# A two-helix minibinder against the ATP synthase epsilon chain

The most distinctive feature of this site is a phenylalanine at the end of a short helical stretch, where a large aromatic ring is available to a binding partner. It belongs to the ATP synthase epsilon chain, part of the enzyme's rotating central stalk. Around it lie a mostly nonpolar loop and a strand carrying a lysine. The binder is a 94-residue minibinder. No laboratory measurements enter this account: every structure and every binding effect is a computational prediction.

Target sequence: MYLEIVSPEATLFSSDVDSVVVPGANGEFQMLNNHAPIVSLLTAGTVKIHTHSQTHLVFDELHATVVPQADDDKILTVKINSGTVEMKDNKVIVLAD

Starting binder sequence: LKERIEEIVEELKEFIERFEENPIDPELFGFYDYVWKASIDLLQELNDAYLETGDEELLEIIAEIKKLASKVKEYYEEMEEFEEEEEESESSHQ

On the target, the phenylalanine is Phe59, beside Asp60. The loop runs from Leu62 to Ala70 and on to Asp73, and the strand residues include Thr77 and Lys79. The binder covers this surface with its second and third helices. In the starting model, binder Trp36, Ile40, Leu43 and Gln44 line one side, while binder Leu59, Ile62, Lys66, Ser70 and Lys73 line the other. Each step below applies its edits to the working design, meaning the best design so far.

## Step 1: Trp36Gln + Leu43Asn + Lys67Leu

Two edits fall on helix 2 and one on helix 3. Together they are predicted to be severely damaging, and the working design stays as it is. Before the edits, binder Trp36 packs against target Phe59 and Pro68 and hydrogen-bonds to the backbone of Ala70. Leu43 rests on target Val67, and Lys67 only grazes Asp60. The variant has no reliable modelled placement, so its new contacts cannot be read. A likely reason is that glutamine and asparagine put polar groups where the target offers nonpolar surface, though the three edits cannot be separated.

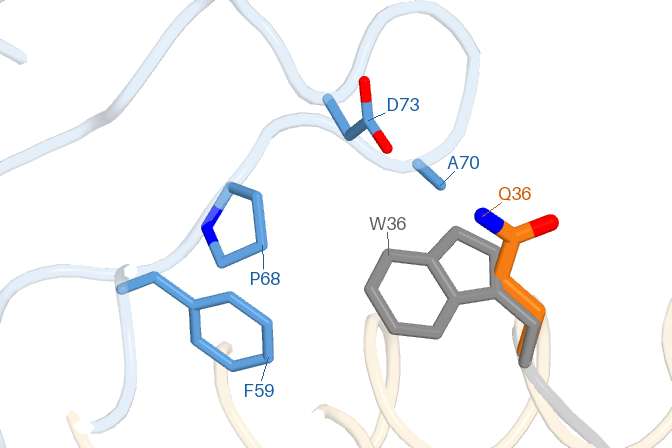
Trp36Gln laid onto the earlier design's pose, with the old side chain gray, the new one orange, and target residues Phe59, Pro68, Ala70 and Asp73 blue. Only one of the repeated predictions is pictured each time, with dashes for its possible hydrogen bonds; a bond that most other predictions lack is treated as absent in the text.

## Step 2: Asn47Val

This single edit sits on helix 2, facing the target loop. It is predicted to be advantageous, by a plain margin, and Val47 is carried forward. Asparagine and valine both pack against target Thr65, so the contact partner does not change. Valine probably suits the spot better because it has no polar group to leave unsatisfied. Elsewhere, binder Trp36 gains packing against target Asp73, while Gln44 loses its packing on Lys79 but keeps its hydrogen bonds.

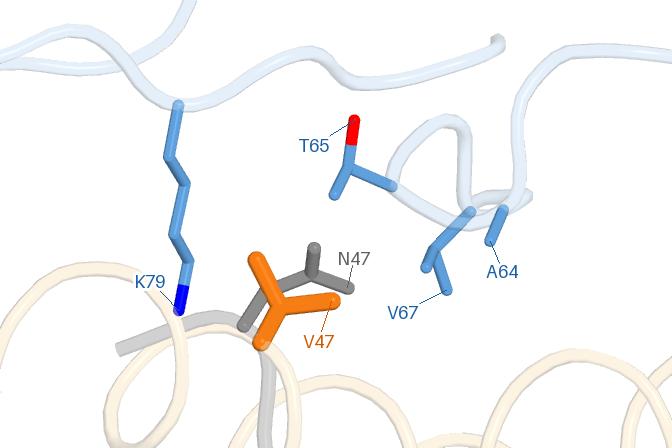
Asn47Val, with target residues Ala64, Thr65, Val67 and Lys79.

## Step 3: Val47Leu + Leu59Val + Lys66Leu + Lys67Ala

One edit revisits position 47, and three fall on helix 3. The set ranks far lower than the working design, which is kept. Until now, binder Lys66 hydrogen-bonds to the backbone of target Phe59, His63, Ala64 and Val66, and also packs on Phe59, Asp60 and Ala64. Leu59 packs on target Ala64, and Lys67 lies loosely near Asp60. The model does not settle on a trustworthy pose for the variant. Leucine at 66 cannot form hydrogen bonds through its side chain, which may contribute, but four edits share the result.

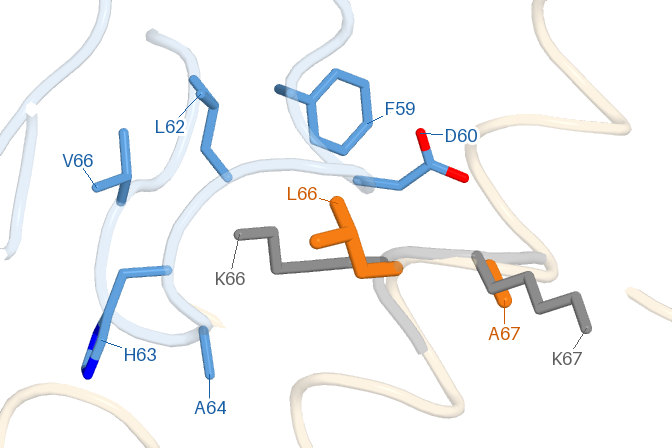
Lys66Leu and Lys67Ala laid onto the earlier design's pose, with target residues Phe59, Asp60, Leu62, His63, Ala64 and Val66.

## Step 4: Trp36Ala + Leu59Phe + Lys66Tyr

These edits change one residue on helix 2 and two on helix 3. They are expected to reduce affinity sharply, so none is kept. The working design has binder Trp36 against target Phe59, Pro68 and Asp73, Leu59 against Ala64, and Lys66 bonded to the loop backbone. No dependable arrangement replaces these contacts. Alanine is far smaller than tryptophan and would leave much of that nonpolar surface uncovered, a plausible part of the loss; the other two edits may matter as much.

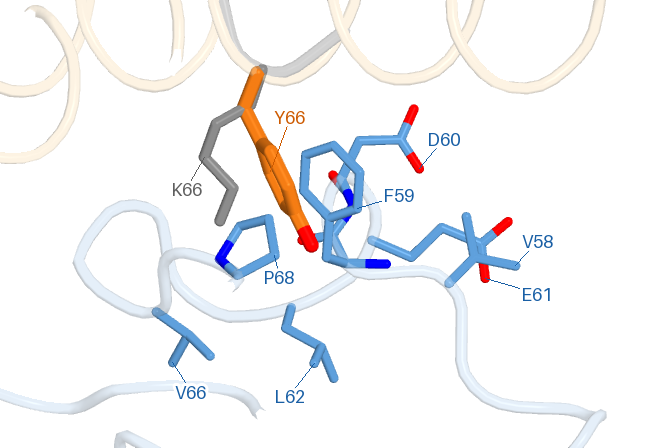
Lys66Tyr laid onto the earlier design's pose, with target residues Val58, Phe59, Asp60, Glu61, Leu62, Val66 and Pro68.

## Step 5: Lys66Leu + Lys67Gln + Ser70Gln

All three edits lie on helix 3, near target Phe59 and Asp60. The combination is predicted to be strongly harmful and is dropped. Binder Ser70 packs on both of those target residues, beside the Lys66 contacts already described. How the variant would sit is unclear from the model. The set removes two positive charges near the acidic Asp60, which may weaken the attraction there, but no single edit can be blamed.

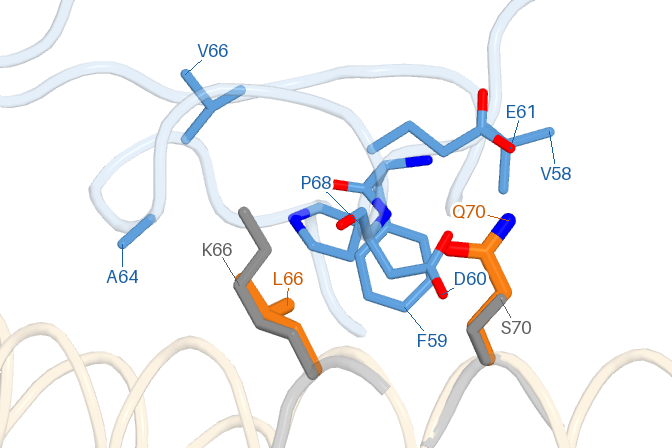
Lys66Leu and Ser70Gln laid onto the earlier design's pose, with target residues Val58, Phe59, Asp60, Glu61, Ala64, Val66 and Pro68.

## Step 6: Tyr50Asp + Ile62Arg + Lys67Gln

Here one edit is on helix 2 and two are on helix 3. The result is predicted to diminish binding greatly, and the working design is unchanged. Binder Tyr50 packs on target Thr65, and Ile62 packs on Ala64. After the edits, no pose is firm enough to interpret. Charged side chains in place of an aromatic and an aliphatic one are likely a poor match for these small, uncharged target residues, although the effects remain entangled.

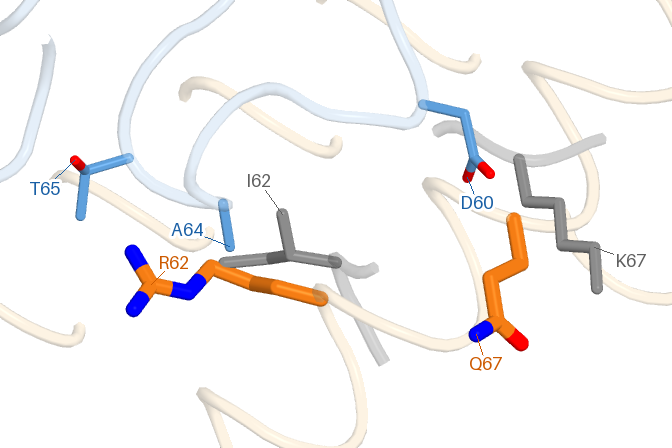
Ile62Arg and Lys67Gln, with target residues Asp60, Ala64 and Thr65.

## Step 7: Trp36Ile + Gln44Asp + Lys66Arg

Two helix 2 edits join one on helix 3, and the last of them preserves a positive charge. Even so, the set ranks far lower, and nothing is carried forward. Binder Gln44 packs on target Val67 and hydrogen-bonds to Thr77 and Lys79, while Trp36 and Lys66 hold the contacts described earlier. The variant's placement is too uncertain to show what replaces them. Isoleucine is nonpolar but lacks tryptophan's aromatic ring and hydrogen-bonding group, one possible reason among three edits.

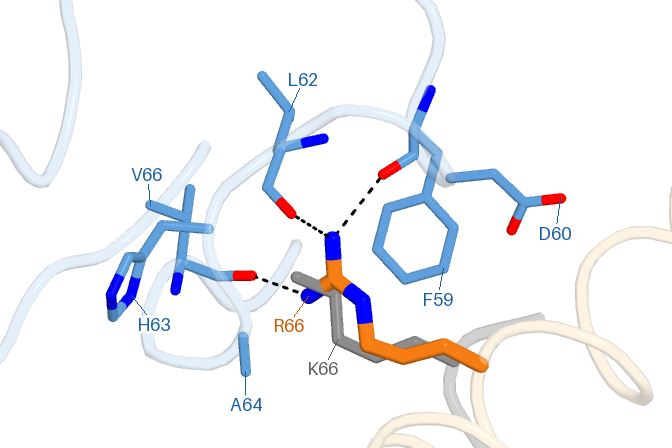
Lys66Arg, with target residues Phe59, Asp60, Leu62, His63, Ala64 and Val66.

## Step 8: Glu56Pro + Ile62Leu + Ala69Leu

All three edits are on helix 3; position 56 has no steady contact with the target. The set is predicted to boost binding by a plain margin, and all three edits join the working design. Binder Leu62 keeps the packing on target Ala64 and adds Thr65. Leu69 packs on Phe59, which Ala69 scarcely reached. The extra nonpolar contact probably helps, but the share due to each edit, including Pro56, is unknown. Binder Asp48 gives up its packing on Lys79 in the process.

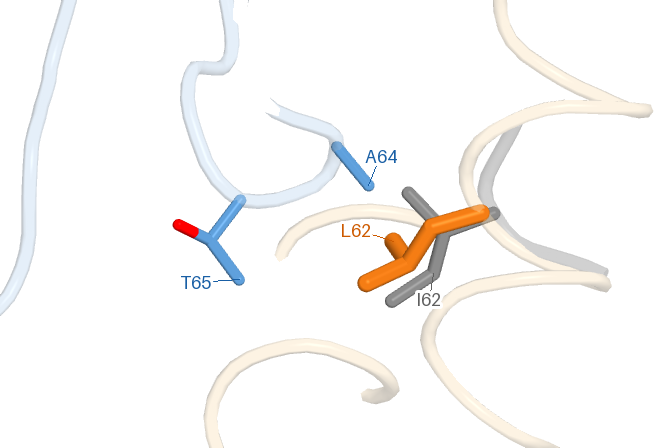
Ile62Leu, with target residues Ala64 and Thr65.

## Step 9: Glu10Lys + Asn22Ala + Gln44Asn

Position 10 is on helix 1 and position 22 in a loop, both without steady target contact; position 44 is at the interface. The set is predicted to be tolerated, with no real change in rank, and the working design is retained. Asn44 sits only loosely near target Val67, Thr77 and Lys79, where Gln44 packs and hydrogen-bonds. Asparagine's shorter side chain likely accounts for the looser fit. The contacts do not show why this loss costs so little.

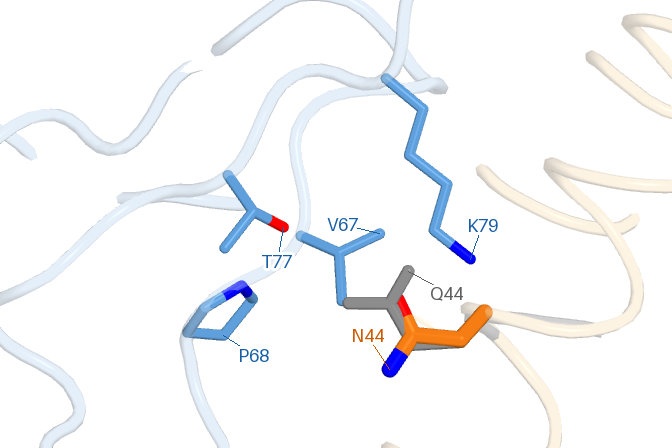
Gln44Asn, with target residues Val67, Pro68, Thr77 and Lys79.

## Step 10: Val47Leu

This edit tests leucine at position 47 alone. It is predicted to be highly damaging, and Val47 stays. Leucine still packs on target Thr65 and Lys79, just as valine does. The changes are next door: binder Gln44 loses its packing on Val67 and its hydrogen bond to Thr77, and Leu62 loses Thr65. The larger side chain may disturb its neighbors, though the listed contacts alone hardly explain so large a drop.

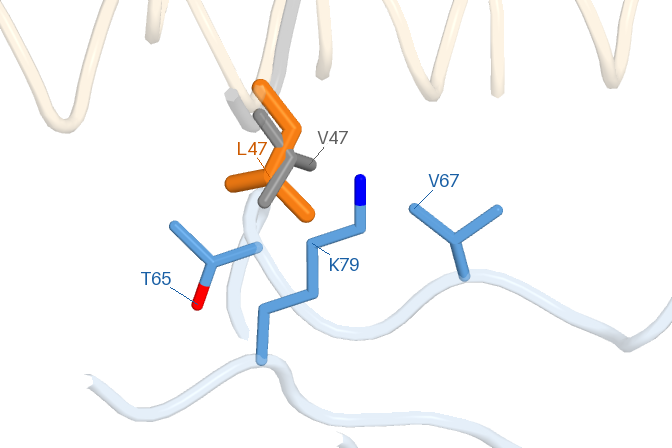
Val47Leu, with target residues Thr65, Val67 and Lys79.

## Step 11: Val47Tyr

The same position now receives a large aromatic residue. The edit is expected to reduce affinity by a large margin, and it is not kept. Tyr47 holds the packing on target Thr65 and Lys79 and even adds a side-chain hydrogen bond to the backbone of Lys79. Against that, binder Gln44 loses Val67 and Thr77, Tyr50 loses Thr65, and binder Lys73 comes near target Lys74, which has the same charge. Tyrosine's bulk is the likely source of the disturbance.

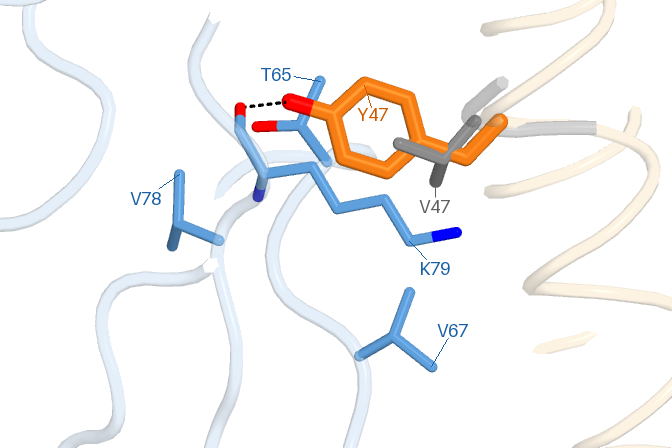
Val47Tyr, with target residues Thr65, Val67, Val78 and Lys79.

## Step 12: Leu43Val + Val47His + Leu51Arg

Three helix 2 positions change together. The outcome is predicted to be severely harmful, so the working design stands. Binder Leu43 packs on target Val67, Val47 on Thr65 and Lys79, and Leu51 on Lys79. The variant yields no pose that can be trusted. Arginine at 51 would place a positive charge near the positive Lys79, a probable source of repulsion, but the other edits may contribute.

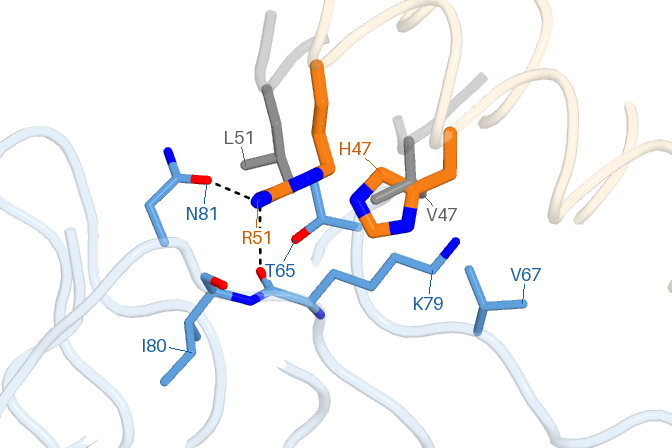
Leu51Arg and Val47His, with target residues Thr65, Val67, Lys79, Ile80 and Asn81.

## Step 13: Lys37Tyr + Gln44Asn + Leu62Met + Phe82Met

Two edits are on helix 2 and two on helix 3; positions 37 and 82 start without steady target contact. The set is predicted to be harmless, ranking about level, and is not adopted. Binder Tyr37 gains packing on target Ala70. Asn44 again has only loose contact, and Met62 holds Ala64 and Thr65 less closely than leucine does. The gain and the losses may offset one another, but the contacts cannot prove it.

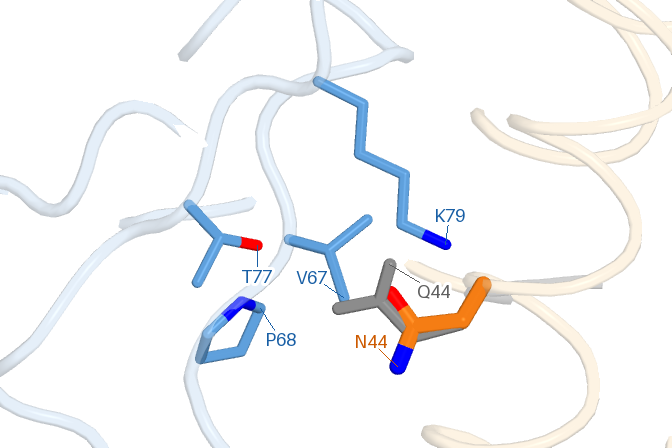
Gln44Asn, with target residues Val67, Pro68, Thr77 and Lys79.

## Step 14: Gln44Asn + Glu45Thr + Glu85Ala + Ser92His

Only position 44 touches the target; the other three have no steady contact before or after. The combination is predicted to be helpful, by a plain margin, and all four edits are carried forward. At the interface, Asn44 trades packing and hydrogen bonds for loose contact with target Val67, Thr77 and Lys79. The contacts therefore do not explain the improvement, and no one edit can be credited.

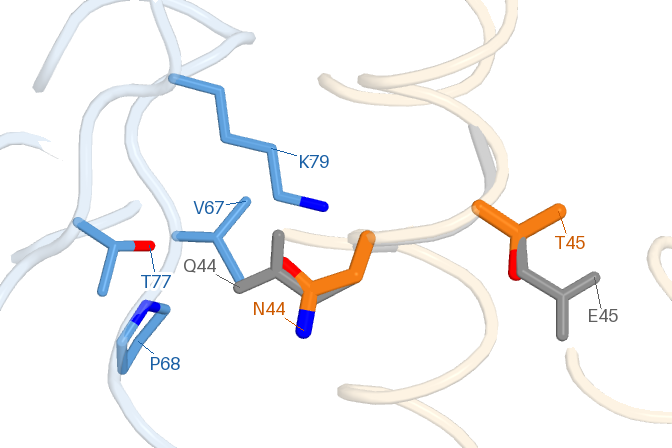
Gln44Asn and Glu45Thr, with target residues Val67, Pro68, Thr77 and Lys79.

## Step 15: Lys66Leu

This edit isolates position 66 on helix 3. It is predicted to be strongly damaging, and Lys66 remains. Leucine keeps the packing on target Ala64 but loses Phe59, Asp60 and every hydrogen bond to the backbone of Phe59, His63, Ala64 and Val66. Binder Ser70 also loses its hydrogen bond to Asp60. Leucine's inability to replace those polar contacts is the likely reason.

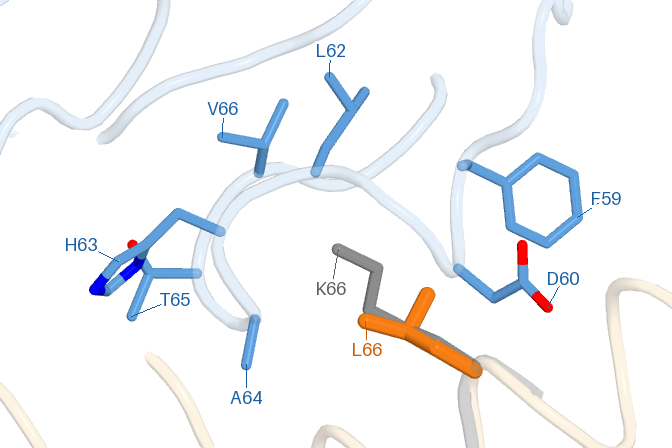
Lys66Leu, with target residues Phe59, Asp60, Leu62, His63, Ala64, Thr65 and Val66.

## Step 16: Trp36Met + Ile40Leu + Lys66Tyr

Two nonpolar swaps on helix 2 accompany an aromatic one on helix 3. The set ranks far lower, and the working design is kept. It gives up binder Trp36's contacts with target Phe59, Pro68, Ala70 and Asp73, Ile40's packing on Val67, Pro68 and Ala70, and the Lys66 network, with no clear modelled arrangement in their place. Methionine is nonpolar but cannot supply tryptophan's side-chain hydrogen bond, which may be part of the cost.

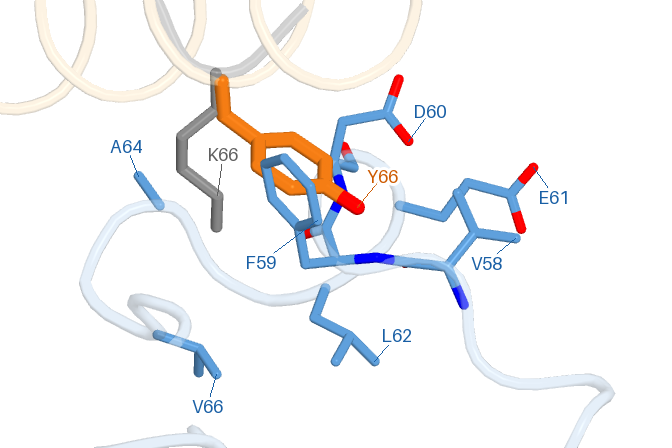
Lys66Tyr laid onto the earlier design's pose, with target residues Val58, Phe59, Asp60, Glu61, Leu62, Ala64 and Val66.

## Final design

The best design is the one reached in Step 14. It combines Asn47Val, Glu56Pro, Ile62Leu, Ala69Leu, Gln44Asn, Glu45Thr, Glu85Ala and Ser92His, and it is predicted to rank far above the start.

Final binder sequence: LKERIEEIVEELKEFIERFEENPIDPELFGFYDYVWKASIDLLNTLVDAYLETGDPELLEILAEIKKLLSKVKEYYEEMEEFEEAEEESESHHQ

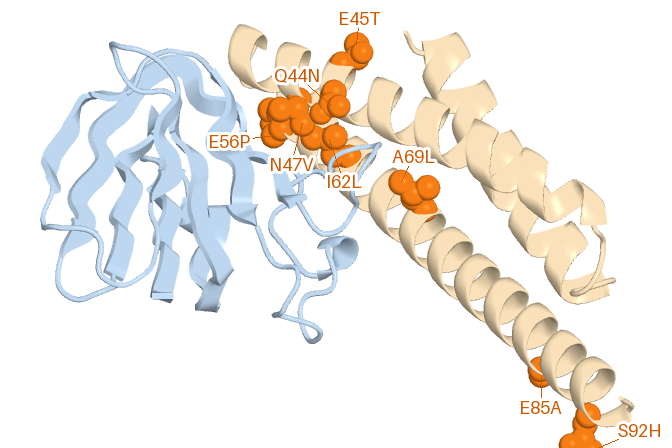
The whole final complex, with the target pale blue, the binder pale orange, and the side chains that differ from the start shown as orange spheres.

## What this target wants from a binder

The predictions favor a lysine at binder position 66, reaching the backbone around target Phe59 to Val66. Leucine fails there on its own; tyrosine and arginine appear only in failing combinations. They also favor a small, nonpolar residue at 47: valine beats asparagine, while leucine and tyrosine each fail alone.

Tryptophan at 36 looks important for Phe59, Pro68 and Ala70. Glutamine, alanine, isoleucine and methionine all accompany large losses, but never as lone edits. Nonpolar side chains at 40, 43, 51 and 59 fit the loop and the Lys79 region, with the same caution. Leucine at 62 and 69 belongs to a favorable set, and methionine at 62 appears in a neutral one.

Position 44 is more forgiving: asparagine is accepted in every combination tried, despite weaker contacts. Binder Asp48 and Lys73 form salt bridges with target Lys79 and Asp73; neither is edited, so their importance is untested.

What the predictions advise against is bulk at 47 and the loss of Lys66. More tentatively, they caution against polar or charged replacements on the nonpolar contacts, and against positive charge beside Lys79.